Designing a Minibinder Against an Actinomycete Sugar Phosphate Isomerase

The starting design is a helical minibinder of 91 residues that lies against a largely helical surface of a sugar phosphate isomerase from Actinomycetes. All structures and binding effects described here, however plausible, are predictions and not measurements.

Target sequence: MTGKGALGNGWSADEAARAKLLAGVSAAEIAELYRYGDTHEKLAILKALELEDIEQAVGSHGTALIEDAIRTNDQRLLAAALGPYATKHLSRTAFRQAVLKCVFAGVPLAAVDGLPERADDELRRMMADFAAERRAAGRSVPVDLQPYLEG

Starting binder: SELEELLSYFFDEETRRTFFAFLLADDDEDSIDGKRFIAYLLKHRLRKAFEEFEEEEFSEEEREERREKYAKLERYIERMIERFEEAEEEQ

Computed backbone of the complex, before any changes:
């Protein structure tokens, strides 16, 4: 039986217009938008990456933005970089380094998406080294690091 | 409306539809970050369209008219972005 579902596939005109706008987004355009954006623009871009239609449009091109945000010393950008998109797209090695940067920068570890499940033995060892260095220097260890030191 | 006319000067019908239906008309409770992203994308594309225009040869009167329309539309987009940022901070 020939169906006529193409006319009634559930897409609204508004959804089609948004899909067409987003389909024209390139890696170069997103990089330029991010590069020249102020902090609020950068934050909005990073937070939007977890949204299904934005993630679909951007694909893996968002990892360059995540990595750029991780390279800065801005705590808000670092925290925003480590949301659900990073969980899907960032390598294990890059994730460990980003978490350590959060620890050094004072970003609360609660801001890091999926950290309890993603803290492997290597990351926990790296956290333990940080804690040992702080204690040797006579400094306190951030309290949110404690759950990861006991494993 | 004046906003719709300004949009039509720079953007195609589908982009205008996104602006009105997604960014202005109704709250989609799970899309504030998406709305902000699309608004910043539109602002970026508006700037690019205007920069390409400035590289062409037009009379000074034509250039001034386009600058005025660009400034008005950019201000509308910026005010919308500010509203999205205020909504995010309240929650």
């Amino acid at each position: 039986m020939t169906g006529k579902g193409a006319l009634g596939n559930g897409w609204s005109a508004d959804e089609a217009a948004r899909a067409k706008l987003l389909a024209g987004v390139s890696a170069a355009e997103i990089a330029e938008l991010y590069r020249y954006g102020d902090t609020h623009e950068k934050l909005a871009i990073l937070k939007a990456l977890e949204l299904e239609d934005i993630e679909q449009a951007v694909g893996s091109h968002g990892t360059a933005l995540i990595e750029d945000a991780i390279r800065t010393n801005d705590q808000r950008l670092l925290a925003a970089a480590l949301g659900p998109y990073a969980t899907k797209h960032l390598s294990r090695t890059a994730f460990r380094q980003a978490v350590l940067k959060c620890v050094f920068a004072g970003v609360p570890l609660a801001a890091v998406d999926g950290l309890p499940e993603r803290a492997d033995d290597e990351l926990r060892r790296m956290m333990a080294d940080f804690a040992a260095e702080r204690r040797a220097a006579g400094r306190s260890v951030p309290v949110d690091l404690q759950p990861y030191l006991e494993g | 409306s004046e906003l719709e006319e300004l949009l039509s000067y720079f953007f195609d019908e589908e982009t205008r539809r996104t602006f009105f239906a997604f960014l202005l008309a109704d709250d989609d409770e799970d899309s504030i970050d998406g709305k902000r992203f699309i608004a910043y994308l539109l602002k970026h594309r508006l700037r690019k369209a205007f920069e390409e225009f400035e590289e062409e040869e037009f009379s000074e009167e034509e250039r001034e008219e386009r600058r005025e329309k660009y400034a008005k539309l950019e201000r509308y987009i910026e005010r919308m972005i500010e509203r999205f940022e205020e909504a995010e901070e309240e929650q």

The binder's third helix supplies most of the interface. Its Phe37 and Leu41 rest on hydrophobic side chains, while its Arg45 and Lys48 form salt bridges with target Glu29 and Glu32. The second helix lies along the target helix that bears Asp14, Arg18 and Leu21, and the fourth contributes a salt bridge from binder Glu88 to target Lys47. Each step alters the best binder so far, called the reference.

The first step is Phe37Met, at a ring that lies against target Ile45, Ala48 and Ile54. The variant is predicted to bind about as strongly as the reference, which stays in place. Methionine keeps these partners and adds target Ile30 as the binder shifts, suggesting that a flexible hydrophobic chain can substitute for the ring.

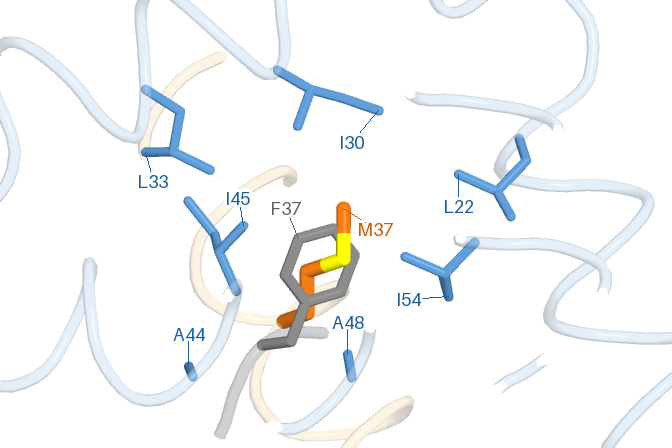
Phe37Met near target Ile30, Ile45, Ala48 and Ile54, with the old side chain gray, the new one orange and target residues blue. Throughout, dashed lines are the polar contacts of just the one model drawn; the text follows the consensus of the predictions, so the two can differ.

Arg17Trp and Gly34Leu come next. In the second helix, the arginine grazes target Ala13, Asp14 and Ala17; in the third, the glycine just reaches target Leu51. The computed verdict is essentially no change, and neither is kept. Leucine meets target Arg18 and Leu51, while tryptophan only brushes Ala17. Their separate effects could be small or could cancel.

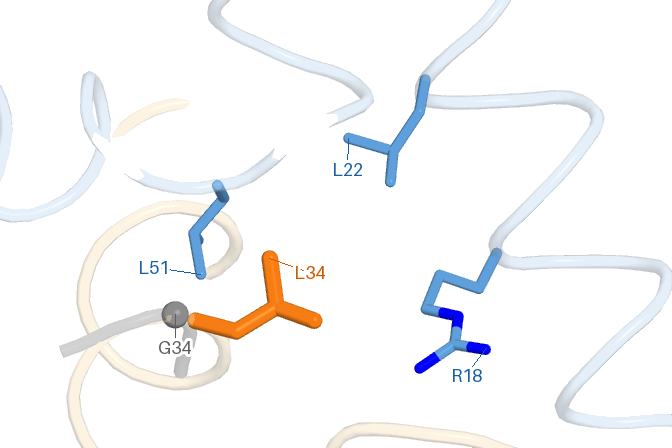
Gly34Leu beside target Arg18, Leu22 and Leu51.

Ile38Asp and Tyr40Phe alter third-helix residues that touch target Arg18 and target Glu41 and Ala44, respectively. Predicted affinity falls sharply, and no reliable bound arrangement emerges. Burying a carboxylate in place of isoleucine may be costly, although the missing tyrosine hydroxyl could also matter.

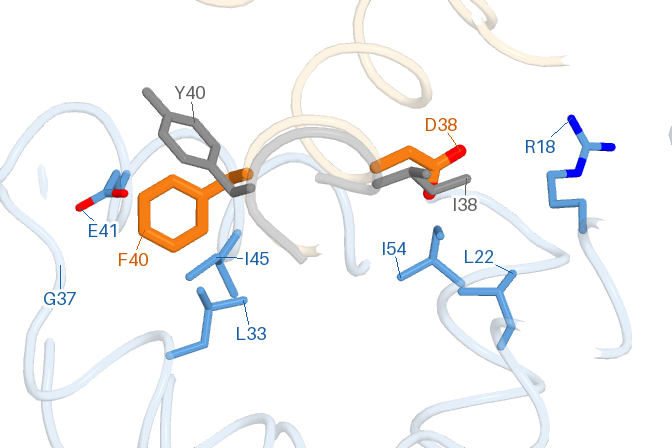
Ile38Asp and Tyr40Phe, overlaid on the reference pose, near target Arg18, Leu22 and Glu41.

Arg36Tyr replaces a third-helix side chain that leans on target Ala44. Carrying this change, the binder is severely impaired in modelled binding and cannot be placed with confidence. A rigid ring may fit poorly where a flexible, charged chain lay, but there are no new contacts to test that idea.

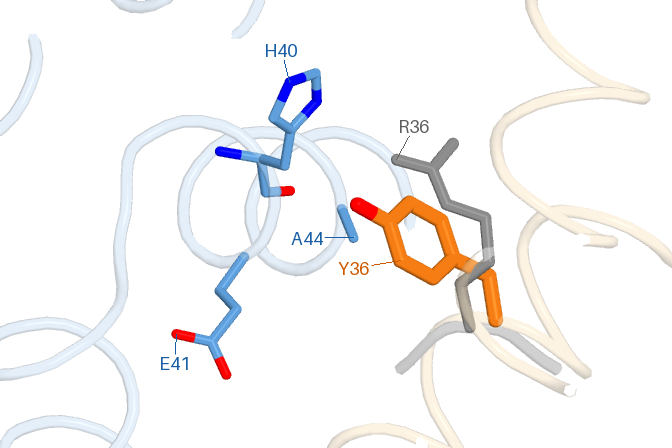
Arg36Tyr, overlaid on the reference pose, near target His40, Glu41 and Ala44.

Leu41Gly is then paired with Arg45Ile. The leucine covers target Leu21, Val25 and Glu29, and the arginine pairs with that same glutamate. Judged against the reference, the combination gives greatly diminished predicted binding, with no dependable docking position. It removes both a hydrophobic contact and a charge pair, and glycine may also weaken the helix.

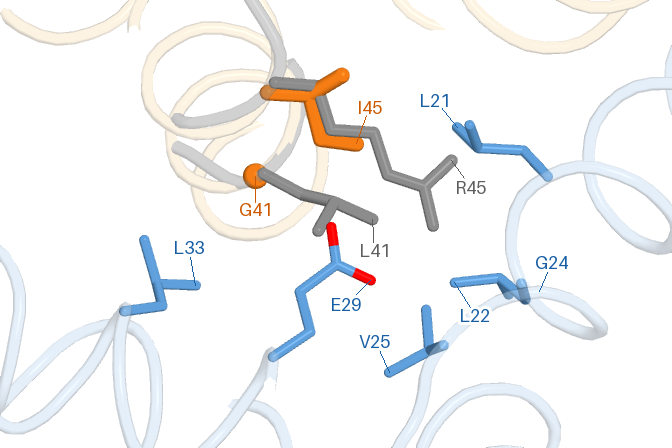
Leu41Gly and Arg45Ile, overlaid on the reference pose, near target Leu21, Val25 and Glu29.

Ala21Val and Ile38Val change the binder's contacts with target Asp14 and Arg18, respectively. Here predicted binding is down. Val21 only skims target Ala13, Asp14 and Ala17, and Val38 now touches target Leu21. Looser packing at either site could account for the loss.

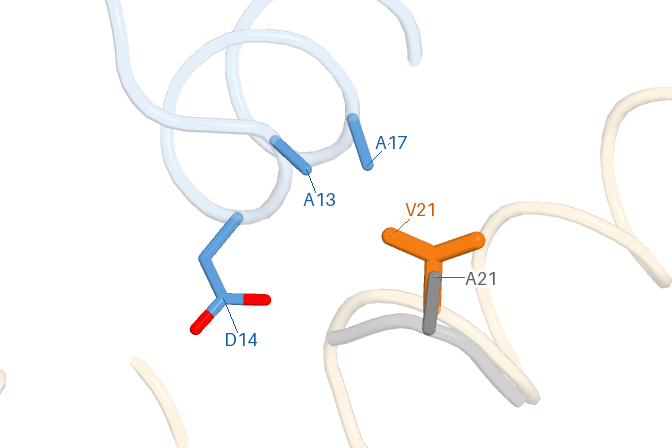
Ala21Val beside target Ala13, Asp14 and Ala17, with the old binder overlaid on the new pose.

Arg45Asn and Lys48His replace the partners of target Glu29 and Glu32. The variant is expected to bind far less strongly than the reference, and its position on the target is uncertain. Both replacements are shorter and largely uncharged, so they probably cannot sustain the salt bridges.

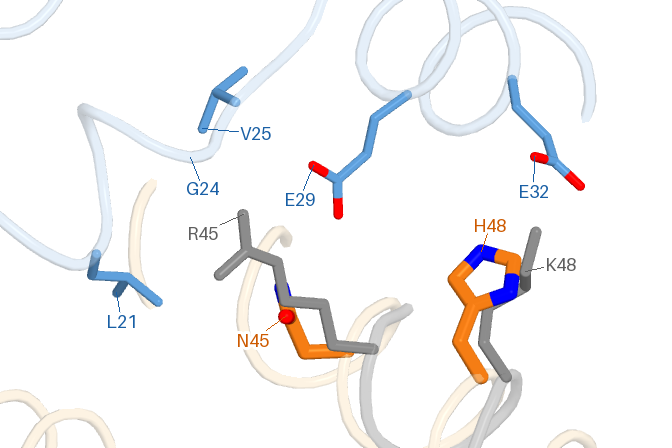
Arg45Asn and Lys48His, overlaid on the reference pose, near target Glu29 and Glu32.

Phe22Leu changes a second-helix ring that rests on target Arg18. The prediction is a gain, and this variant becomes the reference. The leucine touches target Trp11, while binder Thr15 reaches target Leu21 and binder Ile38 reaches target Leu22. The smaller side chain may let its neighbours settle closer.

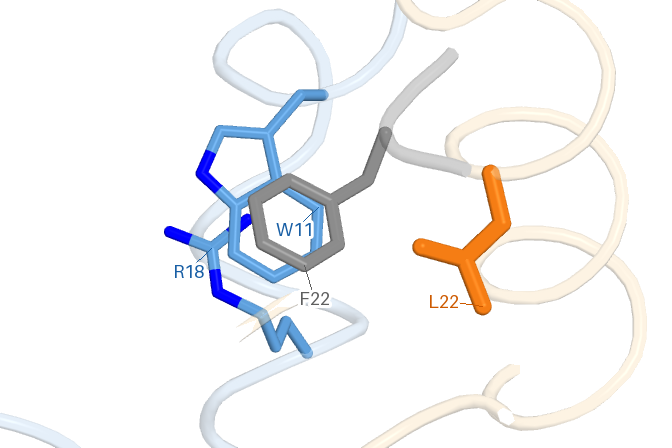
Phe22Leu with target Trp11 and Arg18.

Asp33Gln and Leu41Met follow, both in the third helix. The aspartate lies against target Lys47 and Ala48, and the leucine against target Leu21 and Glu29. Much of the computed affinity is lost. Glutamine makes only glancing contacts, and methionine trades target Leu21 for Val25 and Leu33. Binder Arg36 also comes near target Lys47, a repulsion that the aspartate may have helped offset.

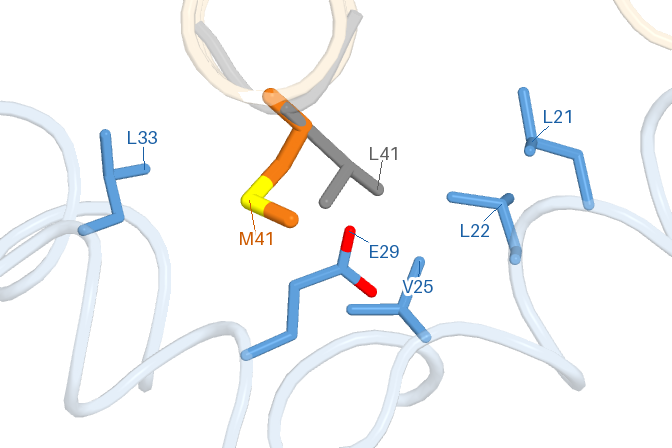
Leu41Met among target Leu21, Val25, Glu29 and Leu33.

Gly34Leu is now made alone, where the glycine lightly touches target Trp11 and Leu51. With this change the binder is improved in predicted binding, and it becomes the reference. Leucine fits against target Leu22 and Leu51, probably filling a hydrophobic gap while also favoring the helix. Its earlier neutral showing came with Trp17 and Phe22 in the binder, either of which might have masked the benefit.

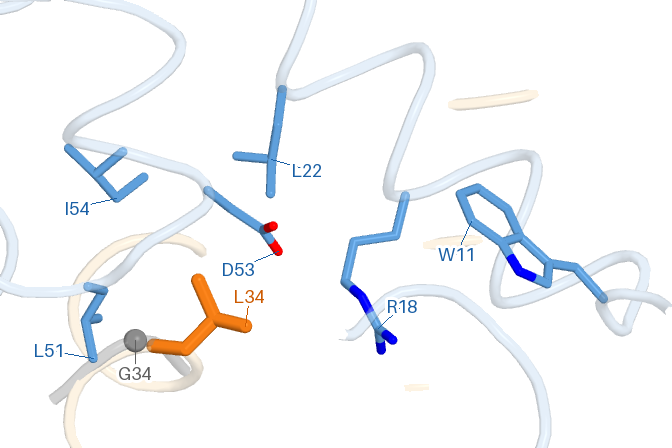
Gly34Leu near target Trp11, Leu22, Leu51 and Ile54.

Glu14Tyr replaces a second-helix residue lying on target Ala17 and Lys20. Relative to the reference, it confers much weaker modelled binding. Tyrosine retains the lysine contact, but the binder moves and its Thr15, Arg36 and Ile38 each lose a contact. The glutamate's negative charge presumably suits Lys20 better than a bulky neutral ring does.

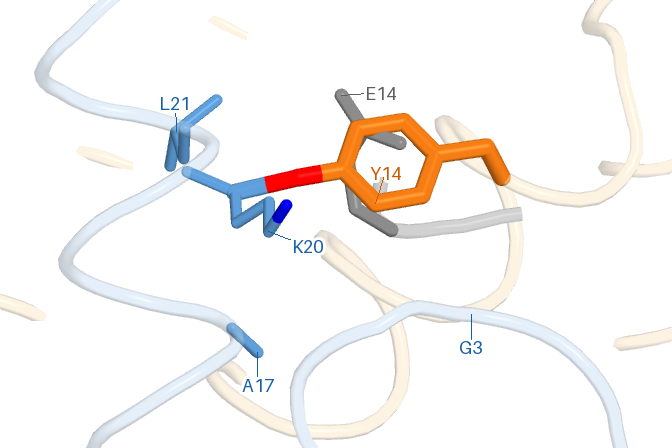
Glu14Tyr beside target Ala17, Lys20 and Leu21.

Asp30Tyr and Asp33Ser alter a loop residue with no lasting target contact and a helix residue near the like-charged target Glu50. Predicted binding drops steeply. Tyrosine hydrogen-bonds to the backbone of target Asp14 and Glu15 and lies on Arg18, while serine hardly reaches Lys47. However, binder Arg17 loses a salt bridge to target Asp14, and binder Glu29 approaches target Glu15. Such costs may outweigh the added contacts.

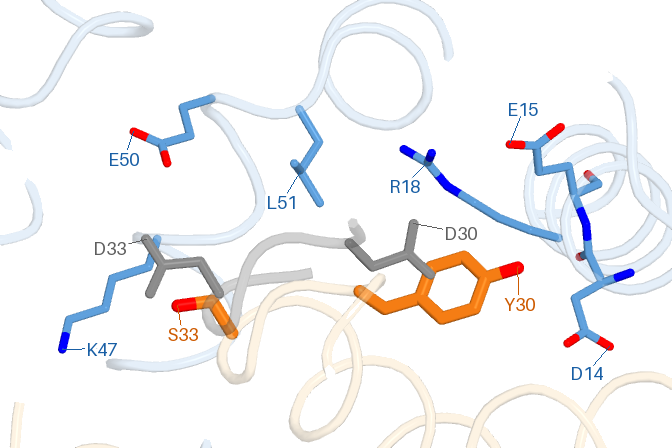
Asp30Tyr and Asp33Ser with target Asp14, Glu15, Arg18, Lys47 and Glu50.

Leu34Trp enlarges the side chain that sits against target Leu22 and Leu51. The variant is computed to bind much less strongly than the reference. Tryptophan keeps both partners and adds target Arg18, but binder Ile38 loses its own contact with that arginine. The ring may be too large for the space.

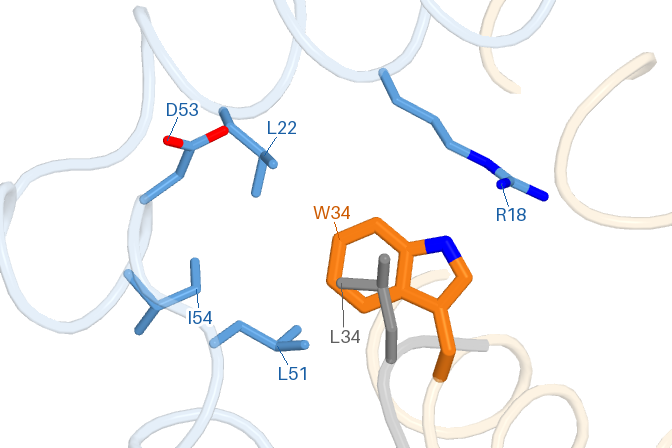
Leu34Trp among target Arg18, Leu22 and Leu51.

Glu29Tyr, at a binder loop position without a persistent partner, accompanies Phe37Val, whose ring touches target Ile30, Ala48 and Ile54. The predicted result is little change, so the reference stands. The binder shifts, with valine on target Ala44, tyrosine on target Lys4 and Asp14, and binder Leu34 reaching target Ile54. These contacts may compensate for the missing ring.

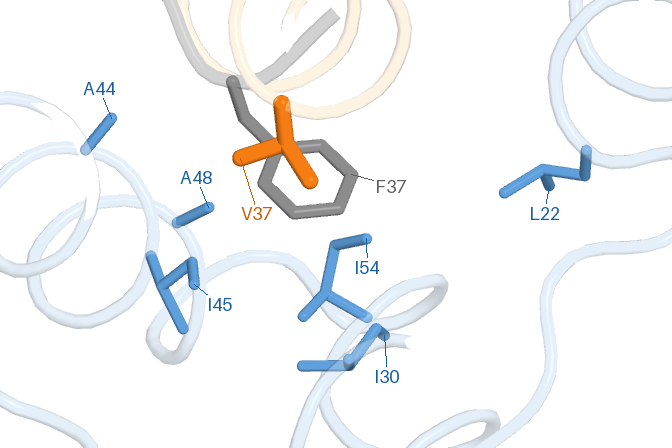
Phe37Val near target Ile30, Ala44, Ala48 and Ile54.

Arg45Lys exchanges one positive side chain for another opposite target Glu29. A large amount of predicted affinity is lost. The salt bridge survives, but the binder shifts and its Thr15 and Arg17 lose contacts. Charge alone seems insufficient: arginine's reach and broader hydrogen-bonding group may help position the binder.

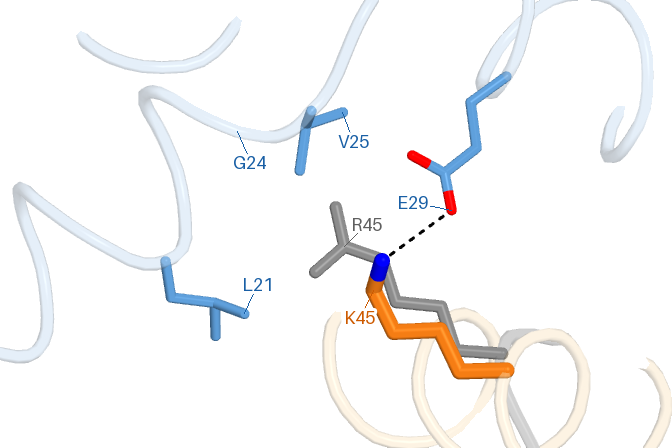
Arg45Lys near target Gly24, Val25 and Glu29.

Leu34Tyr and Phe37Leu are combined next. The original leucine touches target Leu22 and Leu51, and the phenylalanine touches target Ile30, Ala48 and Ile54. The resulting binder is heavily impaired in computed binding. In a shifted pose, tyrosine retains only Leu51, and the new leucine meets Ile45 and Ile54. Since position 37 has tolerated other side chains and position 34 has fared poorly with tryptophan, the tyrosine is the likelier cause, though this step does not isolate it.

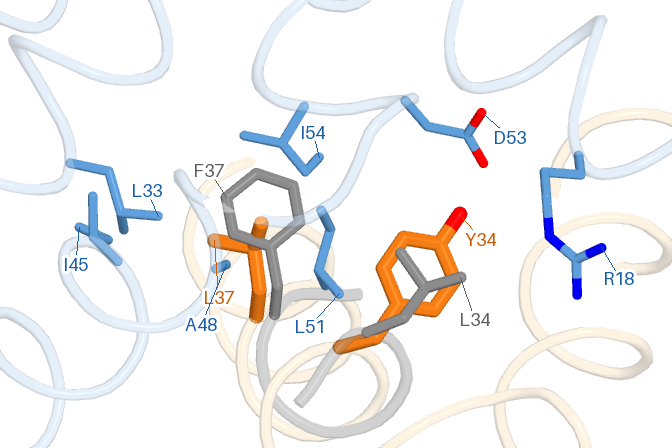
Leu34Tyr and Phe37Leu near target Ile45, Ala48, Leu51 and Ile54.

Glu29Tyr returns with Asp33Glu, changing the uncommitted loop position and lengthening the acid near target Glu50. Against the reference, the pair gives greatly reduced predicted binding, and no trustworthy complex is obtained. The tyrosine was tolerated in another combination, so suspicion falls on the glutamate, which might bring the negative charges closer.

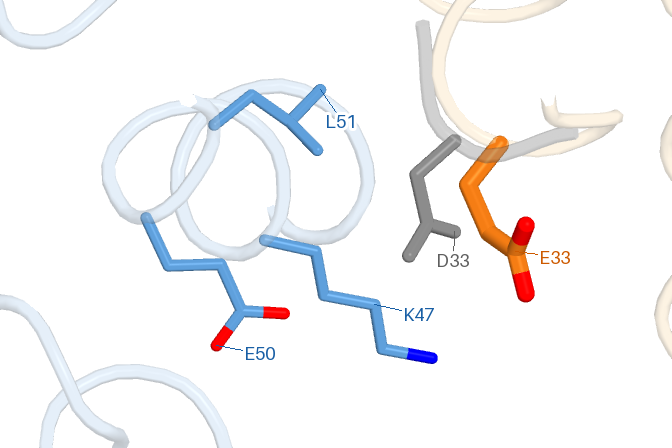
Asp33Glu, overlaid on the reference pose, near target Lys47, Glu50 and Leu51.

Thr18Gly and Phe19Val shrink adjacent second-helix residues. The threonine rests on target Leu21, and the phenylalanine has no consistent partner. Predicted binding is up, and both changes are kept. The new residues make only faint contacts, but binder Leu22 now nestles against target Arg18, Leu21 and Leu22. Removing bulk probably allows this closer fit, although neither change can be credited alone.

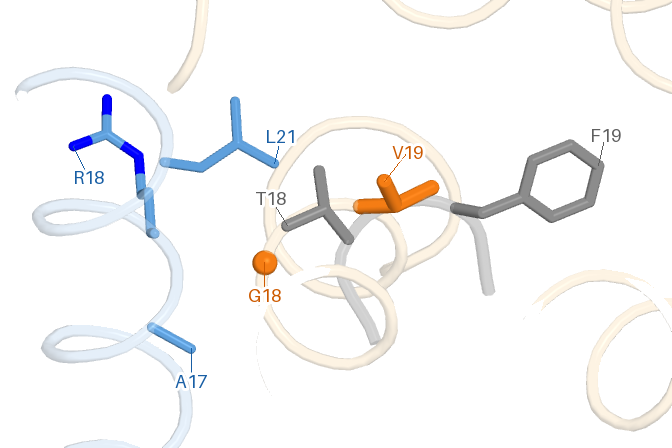
Thr18Gly and Phe19Val beside target Ala17, Arg18 and Leu21.

This variant is the best design overall. It carries Thr18Gly, Phe19Val, Phe22Leu and Gly34Leu, has a confidently modelled interface, and is predicted to bind far better than the starting design.

Final binder: SELEELLSYFFDEETRRGVFALLLADDDEDSIDLKRFIAYLLKHRLRKAFEEFEEEEFSEEEREERREKYAKLERYIERMIERFEEAEEEQ

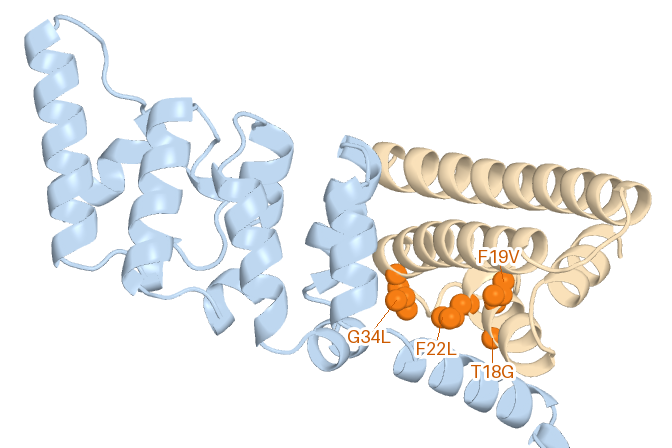
The final complex, with the target pale blue, the binder pale orange and side chains that differ from the start as orange spheres.

For this target, the predictions favor a hydrophobic center built from moderately sized side chains. Leucine suits binder position 22, against target Arg18, Leu21 and Leu22, and position 34, against target Leu51 and Ile54, with small residues at 18 and 19 favored as a pair. Binder Phe37 covers the patch around target Ile30, Ile45, Ala48 and Ile54, where methionine also serves. Binder Ile38, Tyr40 and Leu41 are worth retaining, although they were changed only in combinations.

Around that center, the predictions favor matched charges: binder Glu14 with target Lys20, binder Arg45 with target Glu29, and binder Lys48 with target Glu32. Salt bridges from binder Asp30 to target Arg18 and binder Glu88 to target Lys47 complete the rim. Binder Asp33 and Arg36 are best left alone despite nearby like charges. The changes to avoid are bulky aromatic residues at binder positions 14, 34 and 36, and replacement of Arg45, even by lysine.